This is a lesson in reading a protein interface, taught through one small designed binder. The target is SsgA, a sporulation and cell division protein from the bacterial genus Wenjunlia, and the chain shown may be only one domain of it. SsgA-type proteins take part in sporulation-linked cell division in filamentous actinobacteria.

The target chain: MLTAVRQAIRLEVVSTPRTAVPITAELCYLPEEPYSVHIHLPPATPLGTGTRWTFSRDLLGAGLGRSSHLDGVWIWPVPPEHTRIALEDPDGTVLLQADSSDLLRFLDRSYAAVPAGSERHHGHSAPDRRPGP

The binder meets the target on a mostly greasy surface. At its heart are two tryptophans, W74 and W76, with P77, V78 and A86 nearby. A second stretch runs through V13, V14, S15 and T16 to P17 and R18, and a third through G92, T93, V94 and L95. P46, L47 and S67 sit in loops. Charge is sparse: mainly the positive R84 and R18 and the negative E88 and D91.

The binder is a 77-residue miniprotein, and it starts as follows: MIKIENIEEVLDLIKDEEEREEAKEAWENGEVAEFWLSDNVLLVILPGGVLFFLLKDPGGIFHIAETLEEAREYLSQ

Computed backbone of the complex, before any changes:
């Protein structure tokens, strides 16, 4: 019944203190997967096999205000207005930067769709046949 | 991730005096701080005595150091 929350987001792939390559990614929140958020990176991102990432919505929310880490995803704020995301894969780690306001807007939209504390009620009826990395 | 008891354990890796003062202040205030130690090494200082180092491998991709010794060896070369 509830519609997916999708948001195009401008990110930067950071490689040195002065070099960052802008990319456009898509953030996605699916109410049937109520604890998770998804980032779809374009194929030109250095970790080509890691073009789709799934991690905790709460992890993303925490990372806007303090460092957070789970399962190869590191998120921390870079005041006053940026957030770093490091995505760790066995083949290497990509370092991303986002505007914190863009992430917060996405999270606000996801919490409007499925409020914090309500997640249990939305994942109950979803089939579990196709869990995706 | 690497745990330390106090910021003094890594201040020698931060060569700029003003950045050293920033690191001390962030540590005391429980704030996150980042320091590029070279074009190839990013140090992140986190609350609770946690550090991590992103080390650039050949080919331009990073890995996260497993120990402080690994980071120090990388920087010494």
């Amino acid at each position: 019944m509830l519609t997916a929350v999708r948001q195009a987001i401008r990110l930067e792939v950071v490689s040195t203190p002065r070099t960052a390559v802008p990319i456009t990614a898509e953030l996605c929140y699916l109410p049937e997967e109520p604890y998770s958020v998804h980032i779809h990176l374009p194929p030109a991102t250095p970790l080509g096999t890691g073009t789709r990432w799934t991690f905790s919505r709460d992890l993303l929310g925490a990372g806007l205000g303090r460092s957070s880490h789970l399962d190869g995803v590191w998120i921390w704020p870079v005041p006053p207005e940026h957030t770093r995301i490091a995505l760790e894969d066995p083949d290497g780690t990509v370092l991303l930067q986002a505007d914190s306001s863009d992430l917060l807007r996405f999270l606000d939209r996801s919490y409007a769709a499925v409020p914090a504390g309500s997640e249990r009620h939305h994942g109950h009826s979803a089939p579990d046949r196709r869990p995706g990395p | 991730m690497i745990k330390i008891e106090n910021i003094e354990e890594v201040l020698d890796l931060i060569k700029d005096e003003e950045e050293r003062e920033e690191a001390k202040e962030a540590w005391e205030n429980g704030e996150v701080a980042e320091f590029w130690l070279s074009d190839n090494v990013l140090l992140v200082i986190l609350p609770g005595g946690v550090l991590f180092f992103l080390l650039k491998d050949p080919g331009g991709i990073f890995h996260i150091a497993e120990t402080l010794e690994e980071a120090r060896e990388y920087l010494s070369q």

In the starting model, binder residues M1, V32, V44, L46 and F52 cover the target's tryptophans, while W36 lies against V14, T16, P17 and L95. Binder E34 pairs with the target's R84, K56 bonds to the backbone of S15, and F62 joins T93 backbone to backbone. Everything here, structures and changes in binding alike, is a computational model's prediction; nothing was observed in an experiment. Each variant below is built from the running best, the design that ranks highest so far.

What should happen with E34D, which shortens an acid on the binder's first strand but keeps its charge? Predicted binding is improved, and E34D is carried forward into the running best. The old glutamate makes a hydrogen bond to the target's W76 and a salt bridge with R84, and also lies along R84. The aspartate keeps the bond and the salt bridge but gives up that extra contact, while binder V32 gains one with P77. The shorter acid probably suits this spot because it keeps the charge pairing with less side chain to accommodate.

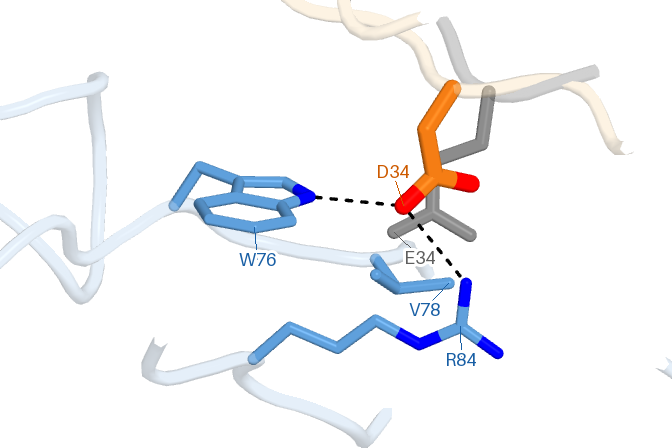
Close-up of E34D with target residues W76, V78 and R84; the old side chain is gray, the new one orange and the target's residues blue. Here and below, any dashes link polar atoms that lie close in one sampled model; the text follows the consensus of the predictions, so the two can differ.

Now take two loop edits together, D39E and P47K. Does a longer acid at 39, with a lysine in place of proline at 47, help? The variant is much less likely to bind, by the model, so the running best stands. Binder position 39 hardly changes its contacts: aspartate and glutamate both touch the target's P17 and form a salt bridge with R18. At 47, proline has slight contact with the target's R66 and S67, and lysine keeps only the one with S67. Lysine's positive charge near R66 may be part of the trouble, but the two edits are not separated.

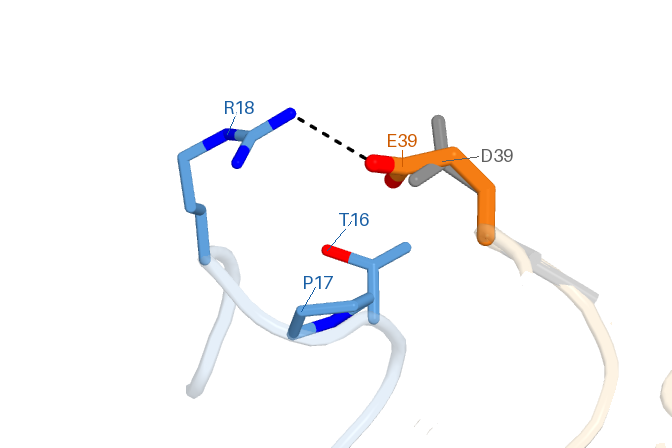
Close-up of D39E with target residues T16, P17 and R18.

What does a single added hydroxyl do in F52Y, on the binder's third strand? Predicted binding is greatly reduced, and the edit is dropped. F52 rests against both of the target's tryptophans, but Y52 touches only W74. Elsewhere, M1 and I64 lose their contacts with W74, and I64 also leaves E88; I61 gains T93 in return. A likely reason is that the tyrosine's polar group fits poorly in so greasy a setting.

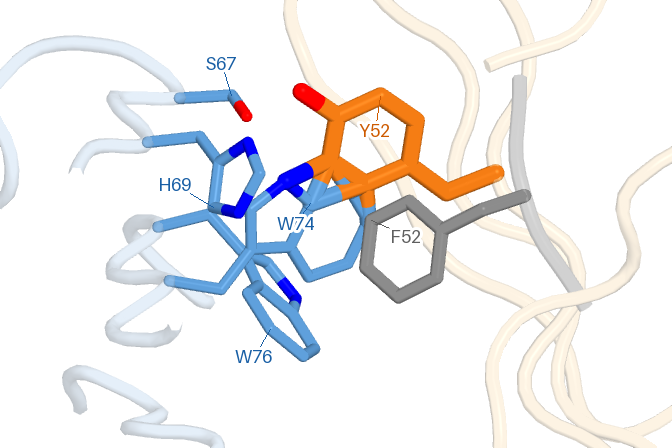
Close-up of F52Y with target residues S67, H69, W74 and W76.

Could the greasy contacts be reshaped with V32L, in a loop, and W36Y, on the first strand? This variant ranks far lower, and the running best is unchanged. Before the edits, V32 touches the target's S67, W76 and P77, and W36 covers V14, T16, P17 and L95. Afterward the model settles on no arrangement it trusts, so there are no new contacts to interpret. Tyrosine is smaller than tryptophan and may cover less of that surface, but either edit, or both, could be responsible.

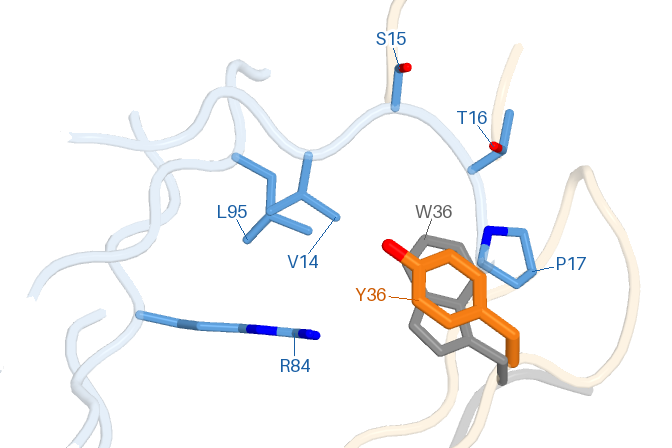
Close-up of W36Y with target residues V14, S15, T16, P17, R84 and L95.

Suppose V32L comes instead with L54Y, on the third strand. Does the new partner change the result? The model again makes binding much less likely, and neither edit is kept. In the running best, V32 has the same three neighbors as before, and L54 lies against the target's T93 and L95. Once more the predicted complex is too uncertain to show what replaces them. Tyrosine's bulk and polar group may suit the leucine's place badly, though V32L has yet to be seen alone and its share is unknown.

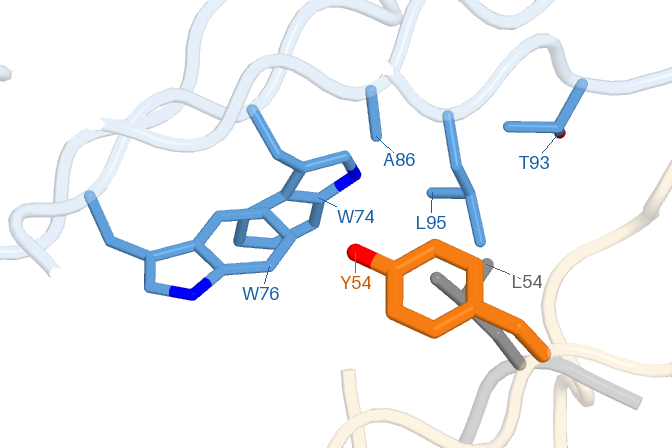
Close-up of L54Y with target residues W74, W76, A86, T93 and L95.

What about edits away from the contact surface: G48N in a loop and S76E in the last helix? Predicted binding is improved, and both edits join the running best. Neither position has a lasting contact with the target, before or after. The one recorded gain is elsewhere, a hydrogen bond from the backbone of binder G30 to the target's R66. The contacts do not really explain the improvement, and the pair gives no way to divide the credit.

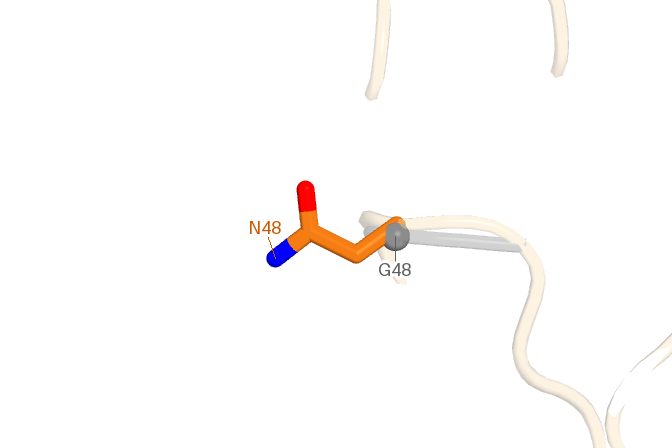
Close-up of G48N, where no target residue is close enough to be drawn.

Next comes K56N, on the third strand. What happens when a lysine that bonds to the target is replaced by a shorter, uncharged side chain? The variant ranks higher, and K56N is carried forward. That may surprise, because K56 touches S15 and bonds to its backbone, while N56 has no lasting contact at all. The G30 bond to R66 also goes, as do W36's contact with L95 and D39's with P17. On the other side, V32 gains S67, L51 gains W74 and F53 gains W76. Better greasy coverage of the tryptophans may outweigh the lost bonds, but that is only an inference.

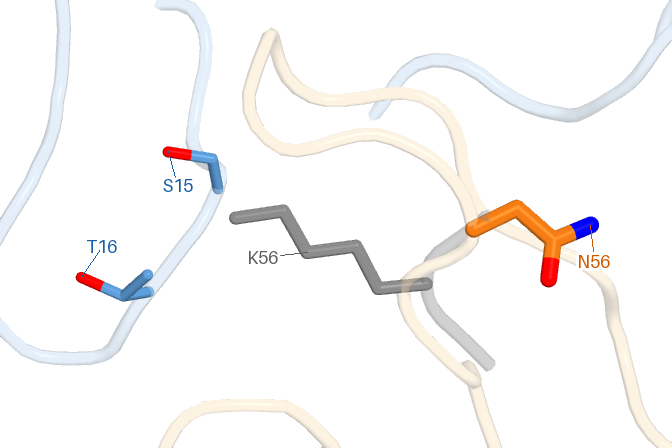
Close-up of K56N with target residues S15 and T16.

With V32R, position 32 is finally edited alone. Can this loop residue carry a long, charged side chain? Predicted binding is greatly reduced, and valine stays. V32 touches the target's S67, W76 and P77; R32 keeps S67 but loses both greasy neighbors. The likely reason is that a charged side chain is a poor substitute for a small greasy one beside tryptophan and proline.

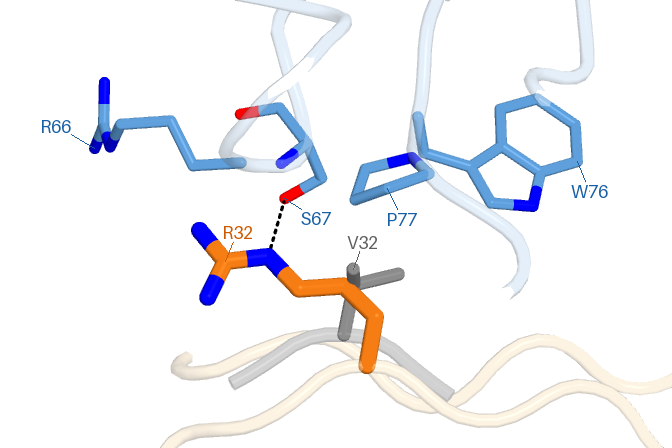
Close-up of V32R with target residues R66, S67, W76 and P77.

How much does the sign of the charge matter at position 34? D34K tests it, putting a lysine where the running best has its aspartate. The variant is far less likely to bind, by the model, and is set aside. D34 bonds to the target's W76 and forms a salt bridge with R84. K34 loses both and lies against R84 with a charge of the same sign. V32 also loses S67 and P77, while L46 gains S67. Repulsion between two positive charges is the natural inference.

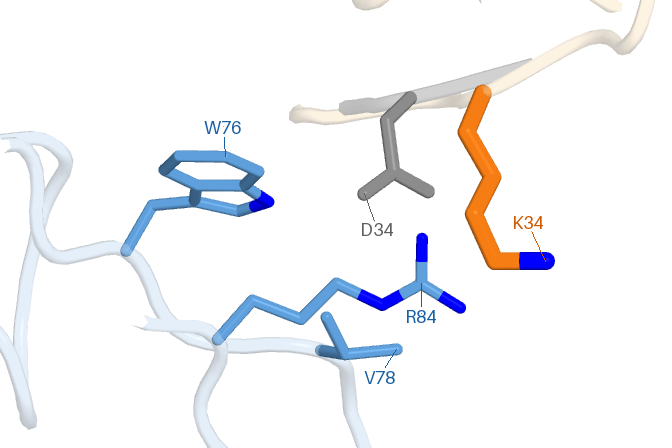
Close-up of D34K with target residues W76, V78 and R84.

Must every residue near the tryptophans be greasy? L46N, on the second strand, swaps a leucine for a polar side chain. Predicted binding is essentially unchanged, so the running best is kept as it was. L46 rests against the target's W74; N46 gives that up and makes a hydrogen bond to S67 instead. F62 also loses its contact with V14. The new polar bond may roughly pay for the lost greasy contact.

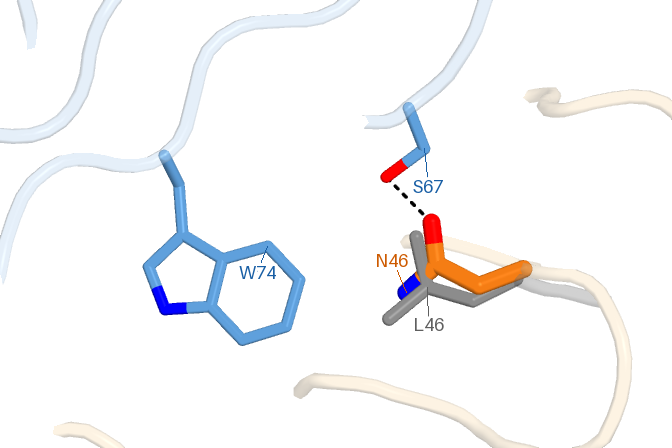
Close-up of L46N with target residues S67 and W74.

What do two modest greasy swaps do, L42M on the second strand and I61V on the fourth? Together they rank far lower, and neither is adopted. L42 has only marginal contact with the target's W76, R84 and L95, while M42 lies firmly against L95. I61 reaches P46, L47 and G92, but V61 keeps only G92. Other contacts shift too: V32 loses P77, L51 loses W74 and F53 loses W76, while F52 gains both tryptophans and D39 gains P17. Valine's smaller size may explain the lost loop contacts, but the pair cannot show which edit does the harm.

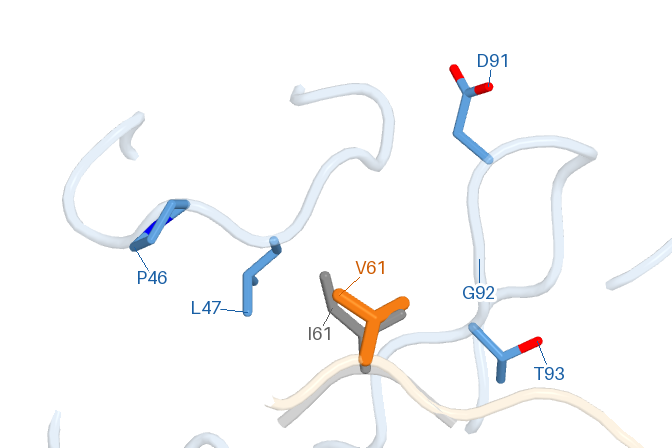
Close-up of I61V with target residues P46, L47, D91, G92 and T93.

Now combine L51A, which trims a third-strand leucine, with F62M, which removes an aromatic ring from the fourth strand. Does the interface tolerate both? The model predicts much weaker binding, and the running best remains. A51 still touches the target's W74, as L51 does. M62 keeps its backbone bond with T93 and its contacts with T93 and L95, but loses V14 and S15. F53 and I64 gain W74, while L46 loses it. Less greasy bulk at both positions is a plausible cause, with the shares unknown.

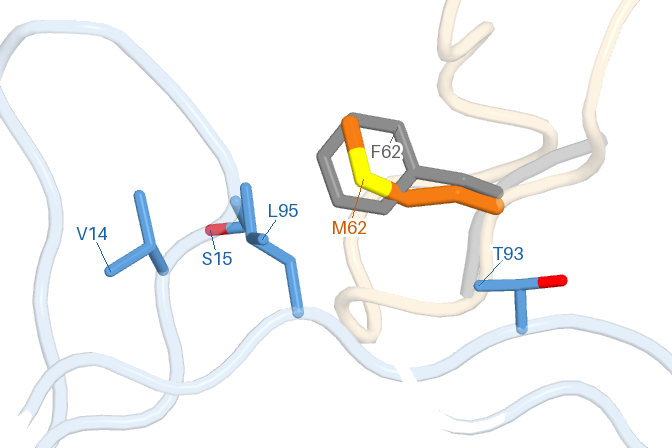
Close-up of F62M with target residues V14, S15, T93 and L95.

Could a new hydrogen bond come cheaply through G60S, a small edit on the fourth strand? Predicted binding is reduced, though less drastically than in many of the variants above, and glycine stays. G60 sits close to the target, with slight contact to V14, S15, P46, T93, V94 and L95. S60 does bond to S15, yet F62 loses V14. Even a small added side chain may be unwelcome in so close a spot, bond or no bond.

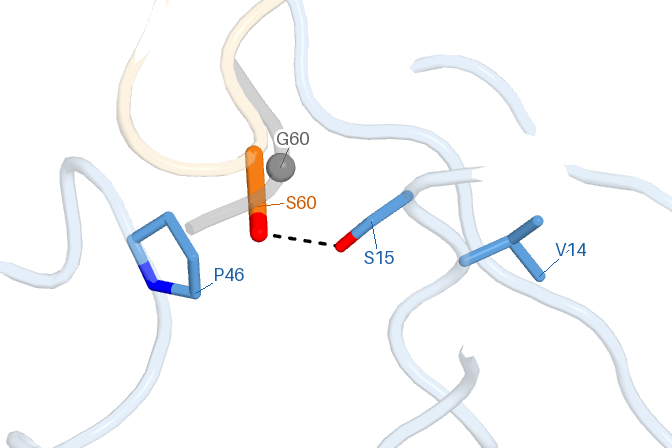
Close-up of G60S with target residues V14, S15 and P46.

What if the binder's first residue becomes aromatic, as in M1Y? The variant ranks far lower and is not kept. Both M1 and Y1 rest against the target's W74, so the direct contact looks much the same. The changes lie elsewhere: L51 loses W74, and F53 loses W76 and A86, while F52 gains both tryptophans and D39 gains P17. These contacts do not clearly explain so large a drop.

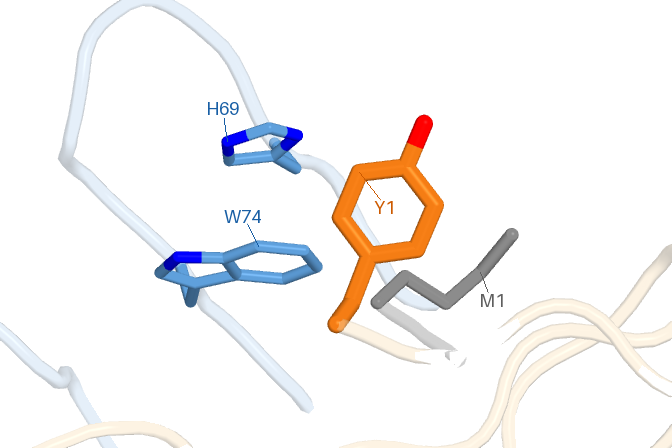
Close-up of M1Y with target residues H69 and W74.

Position 42 returns in L42A, this time alongside I64M on the fourth strand. Do a smaller residue and a more flexible one help? The pair is less likely to bind, by the model, and the running best holds. A42 loses the marginal contacts of L42. M64 actually reaches more of the target, adding W74 and T93 to the E88 that I64 already touches. Meanwhile V32 loses P77, L55 loses S15 and F62 loses V14, though F53 gains L95. Extra contacts at one residue evidently do not guarantee a better rank, and the blame cannot be divided.

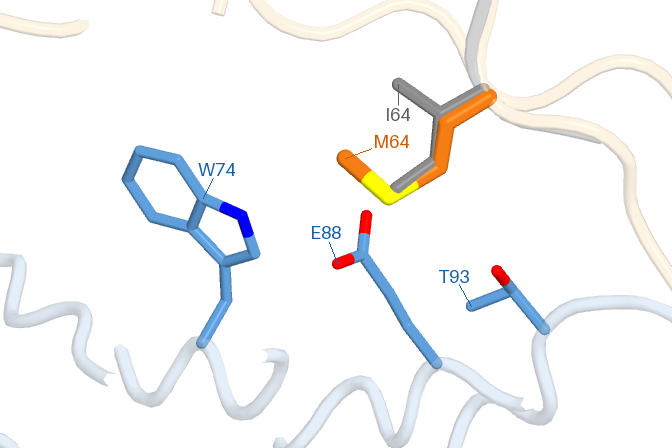
Close-up of I64M with target residues W74, E88 and T93.

What remains if position 51 loses its side chain altogether, in L51G? Predicted binding falls sharply, and leucine is retained. L51 touches the target's W74, while G51 has no lasting contact. F53 also loses W76, A86 and T93, although F52 gains W74, L54 gains L95 and D39 gains P17. As a single edit, this points to a real need for greasy bulk at 51, at least in the model.

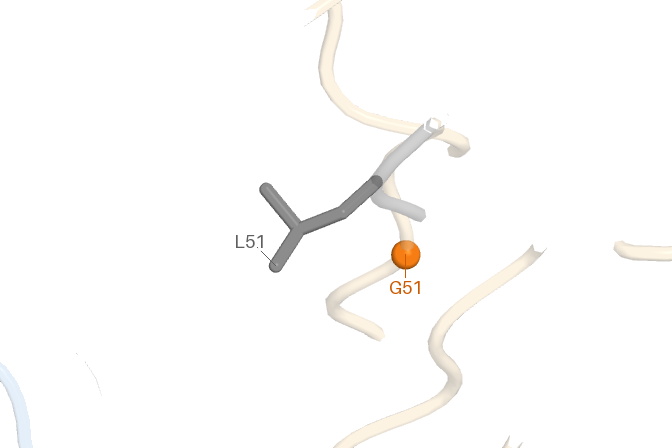
Close-up of L51G, with the old binder laid onto the new pose; no target residue is close enough to be drawn.

Lastly, consider F53R on the third strand with I61N on the fourth, two greasy residues turned polar at once. Does the interface hold? The variant ranks far lower, and neither edit is accepted. F53 covers the target's W76, A86 and T93, and I61 covers P46, L47 and G92. With both replaced, the model offers no arrangement reliable enough to read. Placing a charged and a polar side chain against greasy surface is the probable reason, though the two effects stay entangled.

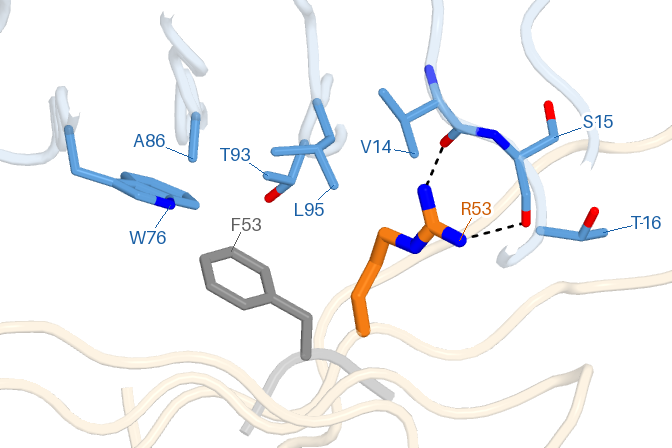
Close-up of F53R with target residues V14, S15, T16, W76, A86, T93 and L95.

The overall best is therefore the starting design with E34D, G48N, S76E and K56N, and it ranks far above the start in predicted binding: MIKIENIEEVLDLIKDEEEREEAKEAWENGEVADFWLSDNVLLVILPNGVLFFLLNDPGGIFHIAETLEEAREYLEQ

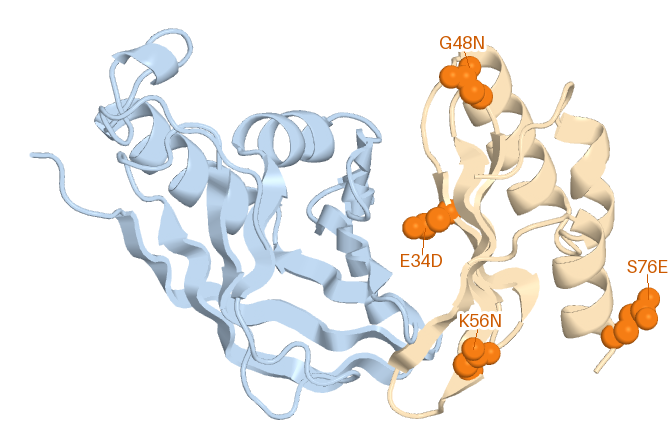
The whole final complex, with the target in pale blue, the binder in pale orange, and the side chains that differ from the start as orange spheres.

What does this target want from a binder? Above all, the predictions favor greasy side chains over W74 and W76. In the final model, M1, V32, V44, L46, L51, F53 and their neighbors do that work. The single edits speak most clearly: arginine at 32, tyrosine at 52 and glycine at 51 all rank far lower. L46 is the exception, since asparagine there does about as well. M1 is best left as methionine, though the reason is unclear.

Opposite R84, the predictions favor a negative charge at position 34, with aspartate ahead of glutamate and lysine far behind. Along the S15 and T93 stretch, F62 supplies greasy cover and a backbone bond, and glycine at 60 is preferred to serine. Position 56 does not need its lysine; asparagine ranks higher despite losing the bond to S15.

Other lessons are looser. W36, L54, F53, I61, F62 and I64 all touch the target, and every variant that changes one of them ranks lower, but always with a second edit present. The same doubt covers leucine at 32, both changes at 42, and the D39E and P47K pair. G48N and S76E help together, away from the contact surface, for reasons the contacts do not show. So the safest course the predictions favor is to protect the greasy core, match the charge at R84, keep positive charge away from it, and not judge an edit by its new bonds alone.